Researcher: The target is a thioesterase superfamily protein from Sphingobacteriaceae, with this sequence: MNIDSYHYKTNIPIRFGDLNAFGVVNNDVFLTYFEMAHSGYWRQIVNWKSVSKGIIIQNAEINYKKPVRFNDELFAYVKISNLRNCSFEVDYILTILHAGEEDVCTTGKTVCVFFNYNTNKPERIPAIERQKMIDFEALVY

The starting nanobody, numbered sequentially rather than by an antibody scheme, is: EVQLVESGGGLVQTGDSLRLSCAASGSVIGSNTNAWFRQAPGKQRELVARVERSGSIEYADFAKVRFTISRDTAKQTVYLQMSSLRPEDTAVYYCAVIGLNTPYWGQGTQVTVSS

Structure prediction before any mutation:
Amino acid sequence: MNIDSYHYKTNIPIRFGDLNAFGVVNNDVFLTYFEMAHSGYWRQIVNWKSVSKGIIIQNAEINYKKPVRFNDELFAYVKISNLRNCSFEVDYILTILHAGEEDVCTTGKTVCVFFNYNTNKPERIPAIERQKMIDFEALVY
Amino acid sequence: EVQLVESGGGLVQTGDSLRLSCAASGSVIGSNTNAWFRQAPGKQRELVARVERSGSIEYADFAKVRFTISRDTAKQTVYLQMSSLRPEDTAVYYCAVIGLNTPYWGQGTQVTVSS
Repeated sequence: MNIDSYHYKTNIPIRFGDLNAFGVVNNDVFLTYFEMAHSGYWRQIVNWKSVSKGIIIQNAEINYKKPVRFNDELFAYVKISNLRNCSFEVDYILTILHAGEEDVCTTGKTVCVFFNYNTNKPERIPAIERQKMIDFEALVY
Repeated sequence: EVQLVESGGGLVQTGDSLRLSCAASGSVIGSNTNAWFRQAPGKQRELVARVERSGSIEYADFAKVRFTISRDTAKQTVYLQMSSLRPEDTAVYYCAVIGLNTPYWGQGTQVTVSS
């Protein structure tokens, strides 16, 4: 994993309700963690504010490498990896910090579509927001 | 707050070389992705080259042979060596430091290549 190519990092709060009976975060919760992290990216880097248009997830891949527990300090790294007209791919690395070292615990990818909730259709990513992603990710194209 | 100051731009002839410099006011070169972008009149800003924290370098196709990005962490400066300049290289060139969650941009330096 090349974490050095990621420019966005955020803390992920683990909630008591995320845990199973064994004190381990349920596998299905990690998609919520991805959405929390990407929502932060979308708000902070892209500065998106509309409620009538937004992102929907078309596809998700999640690879579980290490269990996560309530007292773990969890971080998410987010990167836009493939930028198309109406859609883009988001790569995720989740880490847990232990004794000053970050260990990768989860990786994943989502395919996201820019979507108009009023027309119920995909739309082109607006040029300004597209440029913000290109600039922040330093994409070659 | 980090300030980036580009220098080395100017008017040159086709075939000339130029070296652009970007001096950072803080200790941000080497510990972040450092990049050069350019924006020609009427066009969208585009990446020219980047160097990641690891030292990995990527170039846009138009820059791959003719331009070289480098950095000096001791001087907190990033460079763009441009060779065999063409009129289509005419643009404002911007230095960027892409920190974790926070990008910084210079004000840009004009490069004009006459035919």

Modeller: All the structures and outcomes here are predictions, with no experimental test behind them.

Researcher: What happens with isoleucine 98 to tyrosine and asparagine 101 to tryptophan, both in the binder's CDR3?

Modeller: Computed binding goes down sharply. In the parent sequence, Ile98 rests against the target's His7 and Phe136, while Asn101 hydrogen-bonds to the backbone of target His7 and Lys9 and contacts Tyr8. The variant cannot be placed reliably, so its contacts are unknown, but bulky rings may crowd this patch.

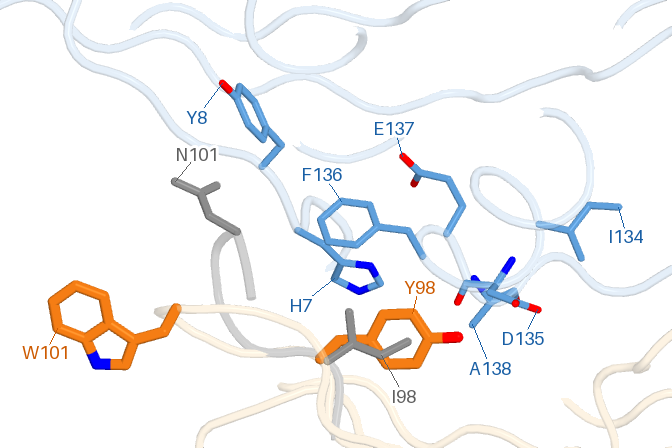
Isoleucine 98 to tyrosine and asparagine 101 to tryptophan on the parent's pose, with old side chains gray, new ones orange, and target residues including His7, Tyr8 and Phe136 blue. Each close-up shows one of several predicted models, with close polar atoms joined by dashes; the text goes by what most predictions agree on, which may be fewer bonds.

Researcher: And tyrosine 59 to histidine in CDR2, with isoleucine 98 to valine?

Modeller: Computed binding goes far down, leaving no dependable structure. Tyr59 only grazes the target's Val140 in the parent. Valine is one carbon smaller than isoleucine and may fall short of target His7 and Phe136, though either mutation could be responsible.

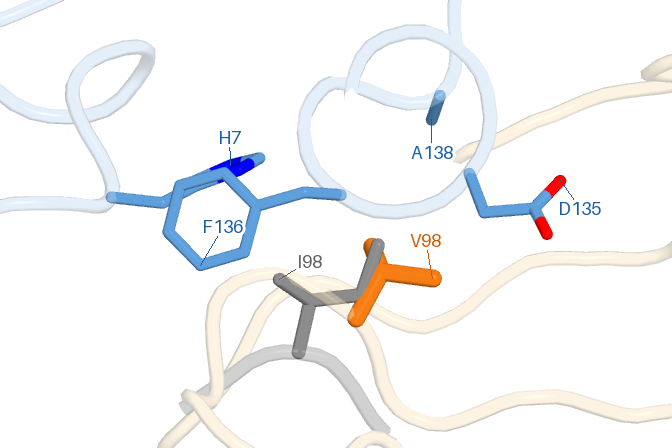
Isoleucine 98 to valine, with target His7 and Phe136.

Researcher: What about arginine 53 to aspartate in CDR2, with asparagine 101 to tyrosine?

Modeller: They send computed binding steeply down. Arg53 forms a salt bridge with the target's Asp4 and hydrogen-bonds to its backbone at Ile3, Asp4 and Tyr6. The new arrangement is uncertain, but aspartate would plausibly repel Asp4, and tyrosine may not reproduce Asn101's bond to target Lys9.

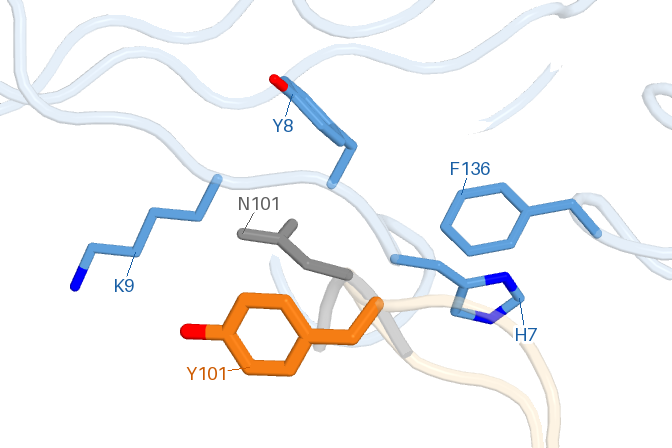
Asparagine 101 to tyrosine on the parent's pose, beside target His7, Tyr8 and Lys9.

Researcher: How do tyrosine 59 to threonine and asparagine 101 to isoleucine fare?

Modeller: Computed binding goes down a long way, and no clear binding mode emerges. Isoleucine is near asparagine in size but has no amide to bond with the target's backbone at Lys9. That may matter, although the loss of the binder's Tyr59 ring cannot be separated from it.

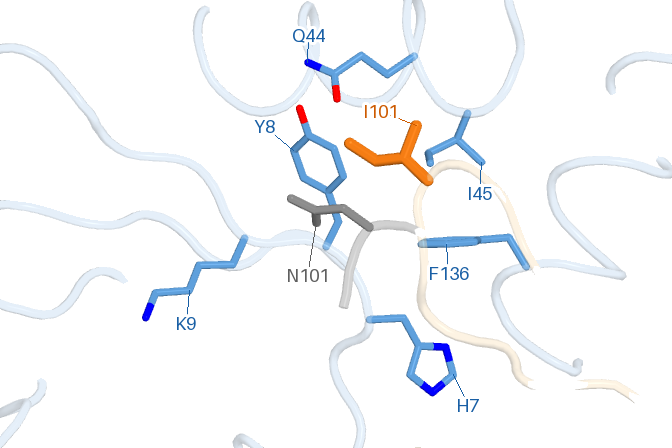
Asparagine 101 to isoleucine on the parent's pose, near target His7, Tyr8 and Lys9.

Researcher: What of isoleucine 98 to glutamate and leucine 100 to tyrosine, in CDR3?

Modeller: The pair takes computed binding far down. The parent's Leu100 lies along target His7, Tyr8 and Lys9. With the variant's position unresolved, I can only infer that a charge is costly to bury beside target Phe136, or that tyrosine fits poorly in leucine's place.

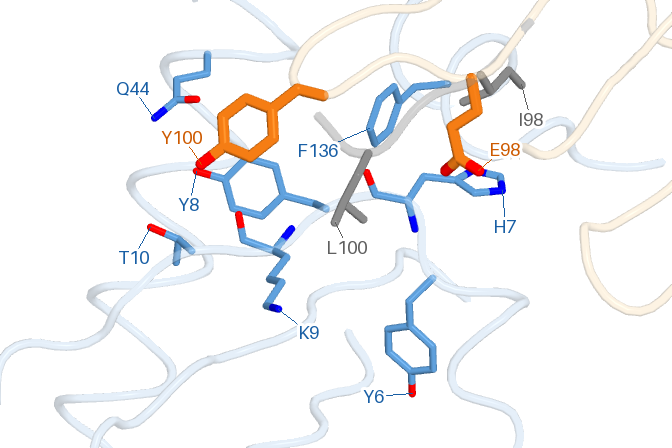
Isoleucine 98 to glutamate and leucine 100 to tyrosine on the parent's pose, with target His7, Lys9 and Phe136.

Researcher: And glutamate 52 to aspartate in CDR2, with threonine 102 to glutamine in CDR3?

Modeller: Computed binding goes up, and this becomes the parent sequence. Glu52 sits against target Ser5, whereas the shorter Asp52, with the same charge, lightly brushes Asn2, Asp4 and Ser5. Binder position 102 skims target Phe136 before and after. These contacts neither explain the gain nor show which mutation supplies it.

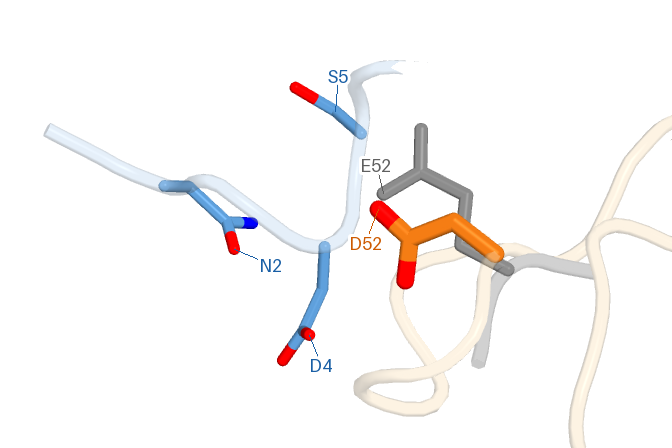
Glutamate 52 to aspartate, with target Asn2, Asp4 and Ser5.

Researcher: What comes of glycine 99 to lysine and proline 103 to aspartate, in CDR3?

Modeller: Computed binding goes down heavily. Gly99 has faint contact with target His7 and Phe136, and Pro103 leans on Phe136. The variant has no trustworthy placement. Charges may suit this aromatic surface poorly, or replacing both glycine and proline may reshape the loop.

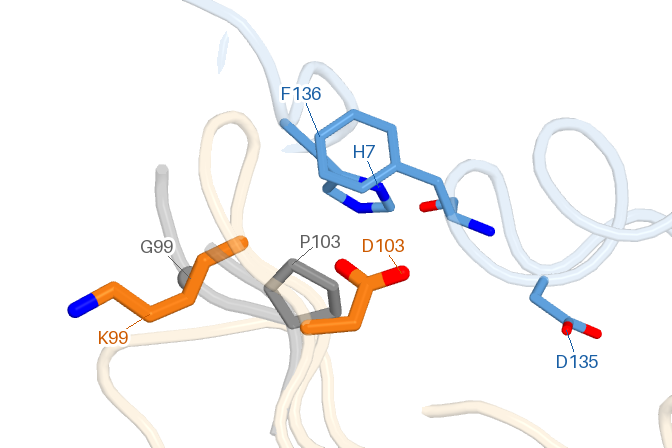
Glycine 99 to lysine and proline 103 to aspartate on the parent's pose, near target His7, Asp135 and Phe136.

Researcher: How about arginine 53 to threonine and serine 54 to methionine, in CDR2?

Modeller: Down goes computed binding, by a wide margin. Both original residues contact the target's Asp4. The new contacts are uncertain, but threonine cannot supply the salt bridge, and methionine would put a larger, greasy group beside an acid.

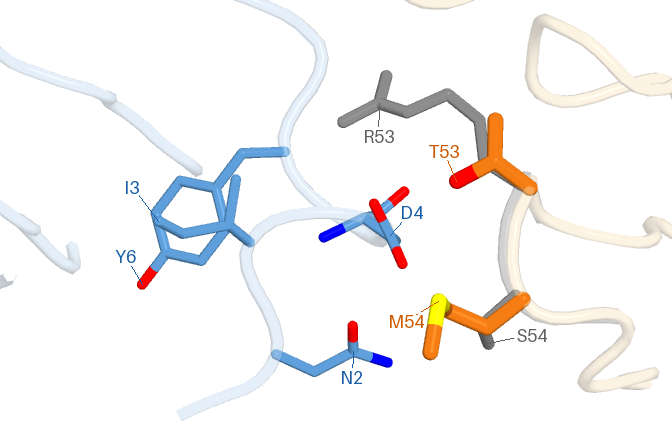
Arginine 53 to threonine and serine 54 to methionine on the parent's pose, with target Ile3, Asp4 and Tyr6.

Researcher: And arginine 50 to serine in CDR2, with proline 103 to glutamate?

Modeller: Computed binding goes sharply down, without a reliable complex. Arg50 lies against target Ala138 and hydrogen-bonds to its backbone, which serine is probably too short to reach. Glutamate may also be unwelcome near the target's acidic Asp135.

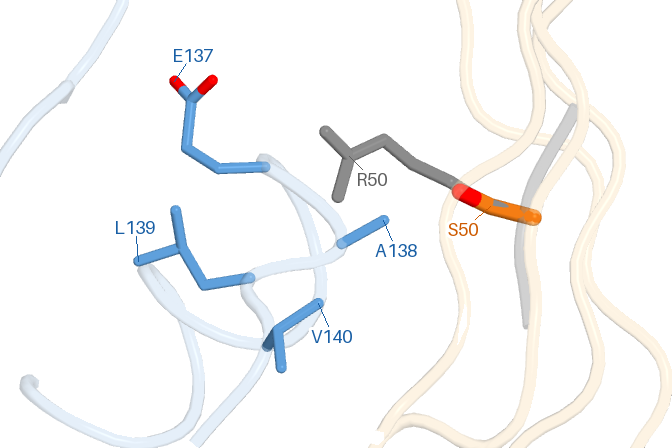
Arginine 50 to serine on the parent's pose, beside target Glu137, Ala138 and Leu139.

Researcher: What do threonine 33 to alanine in CDR1 and leucine 100 to isoleucine do?

Modeller: They bring computed binding far down. Thr33 nestles against target His7 and hydrogen-bonds to it, while alanine, lacking the hydroxyl, hardly reaches it. Ile100 keeps leucine's contact with target His7 but loses Lys9. Either loss could contribute.

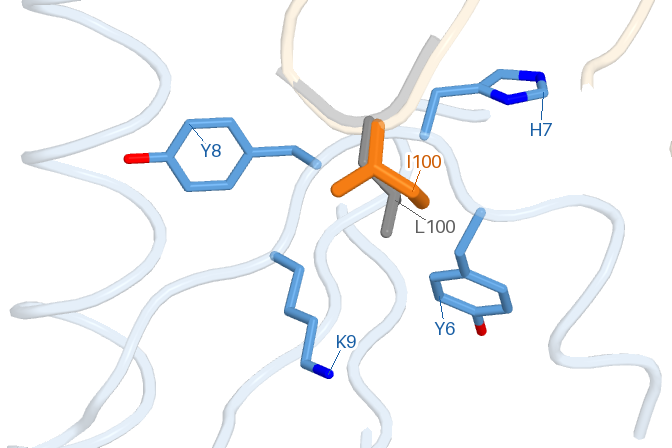
Leucine 100 to isoleucine, with target His7, Tyr8 and Lys9.

Researcher: What about arginine 53 to histidine with leucine 100 to tyrosine?

Modeller: Computed binding goes down steeply, and the binder's position is unclear. Histidine is shorter than arginine and mostly neutral, so it is probably a poor partner for target Asp4. Tyrosine may also disturb the fit against target His7 and Lys9.

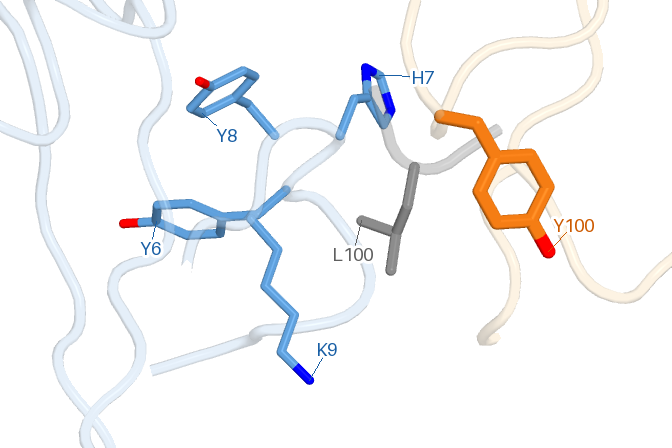
Leucine 100 to tyrosine on the parent's pose, near target His7, Tyr8 and Lys9.

Researcher: And isoleucine 98 to histidine with leucine 100 to proline?

Modeller: This design's computed binding is far down, with no credible geometry to inspect. Histidine would add polarity where isoleucine meets target His7 and Phe136. Proline restricts the backbone and could bend CDR3 away from target His7 and Lys9.

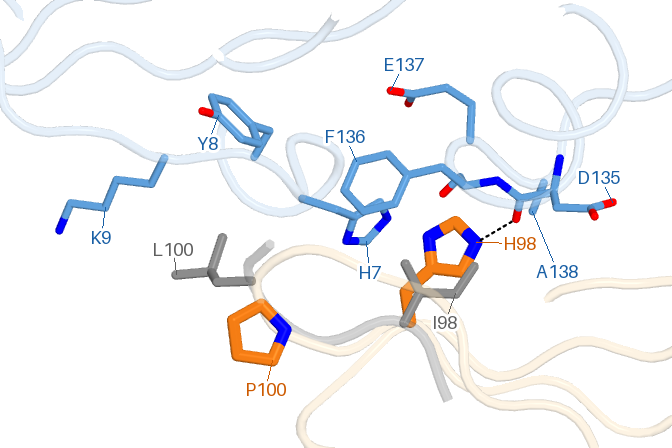
Isoleucine 98 to histidine and leucine 100 to proline, with target His7, Lys9 and Phe136.

Researcher: How do glycine 99 to glutamine and proline 103 to glutamine fare?

Modeller: Computed binding goes up, so both enter the parent sequence. Gln99, like glycine, only brushes target His7 and Phe136. Gln103 retains proline's contact with Phe136 and adds target Asp135. A neutral amide may suit that acidic neighbor better than aspartate or glutamate does, though neither mutation appears alone.

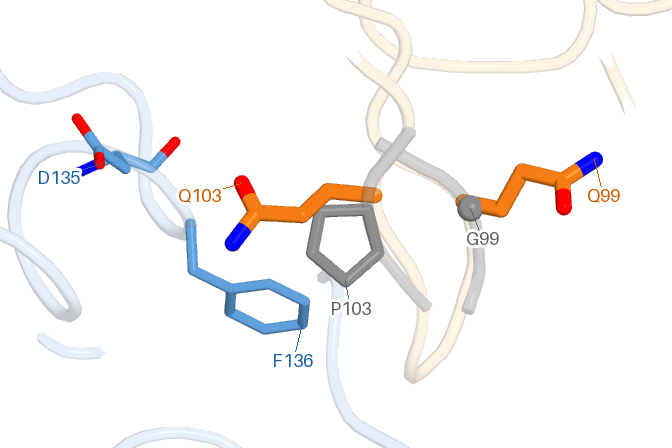
Glycine 99 to glutamine and proline 103 to glutamine, with target Asp135 and Phe136.

Researcher: What happens with arginine 53 to asparagine and leucine 100 to asparagine?

Modeller: Computed binding goes down greatly. Asn53 still touches target Asp4, but arginine's salt bridge and its hydrogen bonds to the target backbone are gone. Asn100 gains a backbone-to-backbone hydrogen bond with target His7 while giving up leucine's packing against His7 and Lys9. The new bond apparently cannot offset those losses.

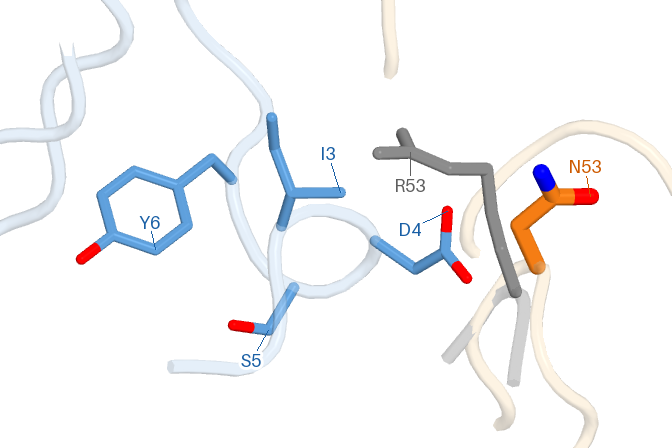
Arginine 53 to asparagine, with target Ile3, Asp4 and Tyr6.

Researcher: And isoleucine 98 to arginine with leucine 100 to tyrosine?

Modeller: That drives computed binding far down and leaves the complex ill-defined. Both mutations replace aliphatic side chains around target His7 with larger, more polar ones, which may not fit between it and the target's Phe136 or Lys9.

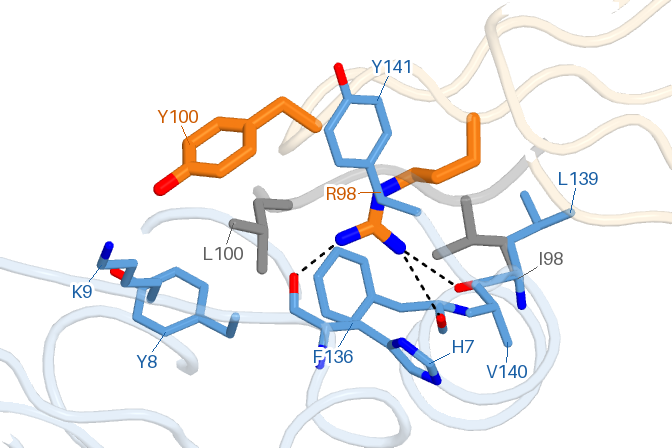
Isoleucine 98 to arginine and leucine 100 to tyrosine, with target His7, Lys9 and Phe136.

Researcher: What about glutamine 99 to glycine with leucine 100 to isoleucine?

Modeller: Up goes computed binding, making this the parent sequence. The restored Gly99 remains marginal to target His7 and Phe136, and Ile100 meets His7 and Lys9 as leucine does, so the contacts leave the gain unexplained. Isoleucine's showing here suggests that removing the binder's Thr33 is what hurts the earlier pairing, although the surrounding sequence differs.

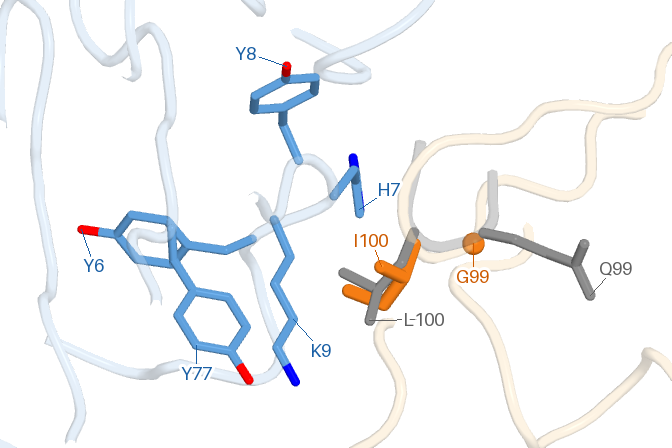
Glutamine 99 to glycine and leucine 100 to isoleucine, with target His7, Lys9 and Tyr77.

Researcher: And arginine 53 to glycine with asparagine 101 to serine?

Modeller: Computed binding goes down markedly, with no settled placement. Glycine has no side chain to offer target Asp4, and serine may be too short to preserve Asn101's bond to the backbone of target Lys9.

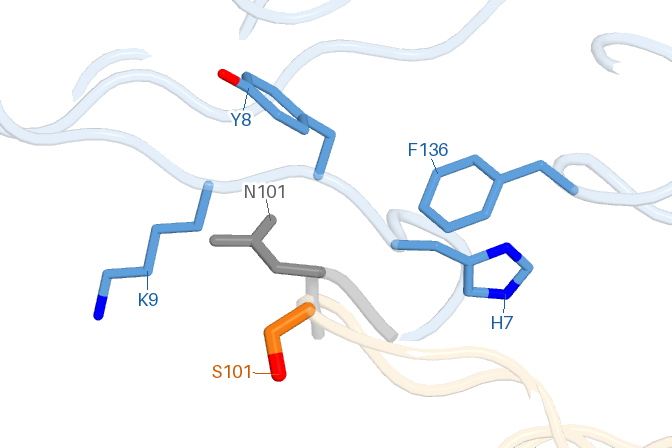
Asparagine 101 to serine on the parent's pose, beside target His7, Tyr8 and Lys9.

Researcher: Which design comes out best overall?

Modeller: The one carrying glutamate 52 to aspartate, leucine 100 to isoleucine, threonine 102 to glutamine and proline 103 to glutamine: EVQLVESGGGLVQTGDSLRLSCAASGSVIGSNTNAWFRQAPGKQRELVARVDRSGSIEYADFAKVRFTISRDTAKQTVYLQMSSLRPEDTAVYYCAVIGINQQYWGQGTQVTVSS

Its computed binding is far up from the start, and its interface is predicted with confidence. Here Asp52 hydrogen-bonds to target Asn2 and contacts Asp4, while neither new glutamine is among the main contacts.

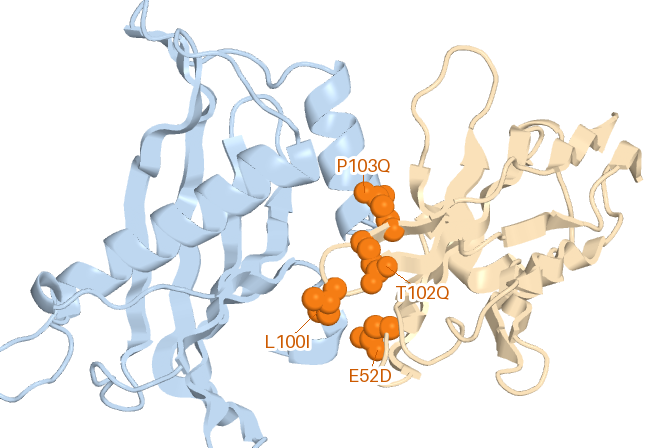
The whole final complex, with the target pale blue, the binder pale orange and side chains that differ from the start as orange spheres.

Researcher: So what does this target want from a binder?

Modeller: The predictions favor a long, positive arginine at binder position 53 to engage target Asp4 and the nearby backbone. Around target His7, Lys9 and Phe136, they favor Thr33's hydroxyl, isoleucine at 98, a branched aliphatic residue at 100 and Asn101's compact amide. Aspartate at 52 and neutral glutamines at 102 and 103 accompany gains.

Binder Arg50 holds the backbone of target Ala138. The framework's Phe37, Leu47 and Trp105 cover the target between Asp135 and Val140, and its Arg45 forms a salt bridge with target Asp135, though no design varies those framework residues.

The predictions disfavor designs that shorten Arg50 or Arg53, replace Ile98 or Asn101, put tyrosine at 100, or add charge at 98, 99 or 103. Because the mutations come in pairs, each single-position preference remains an inference.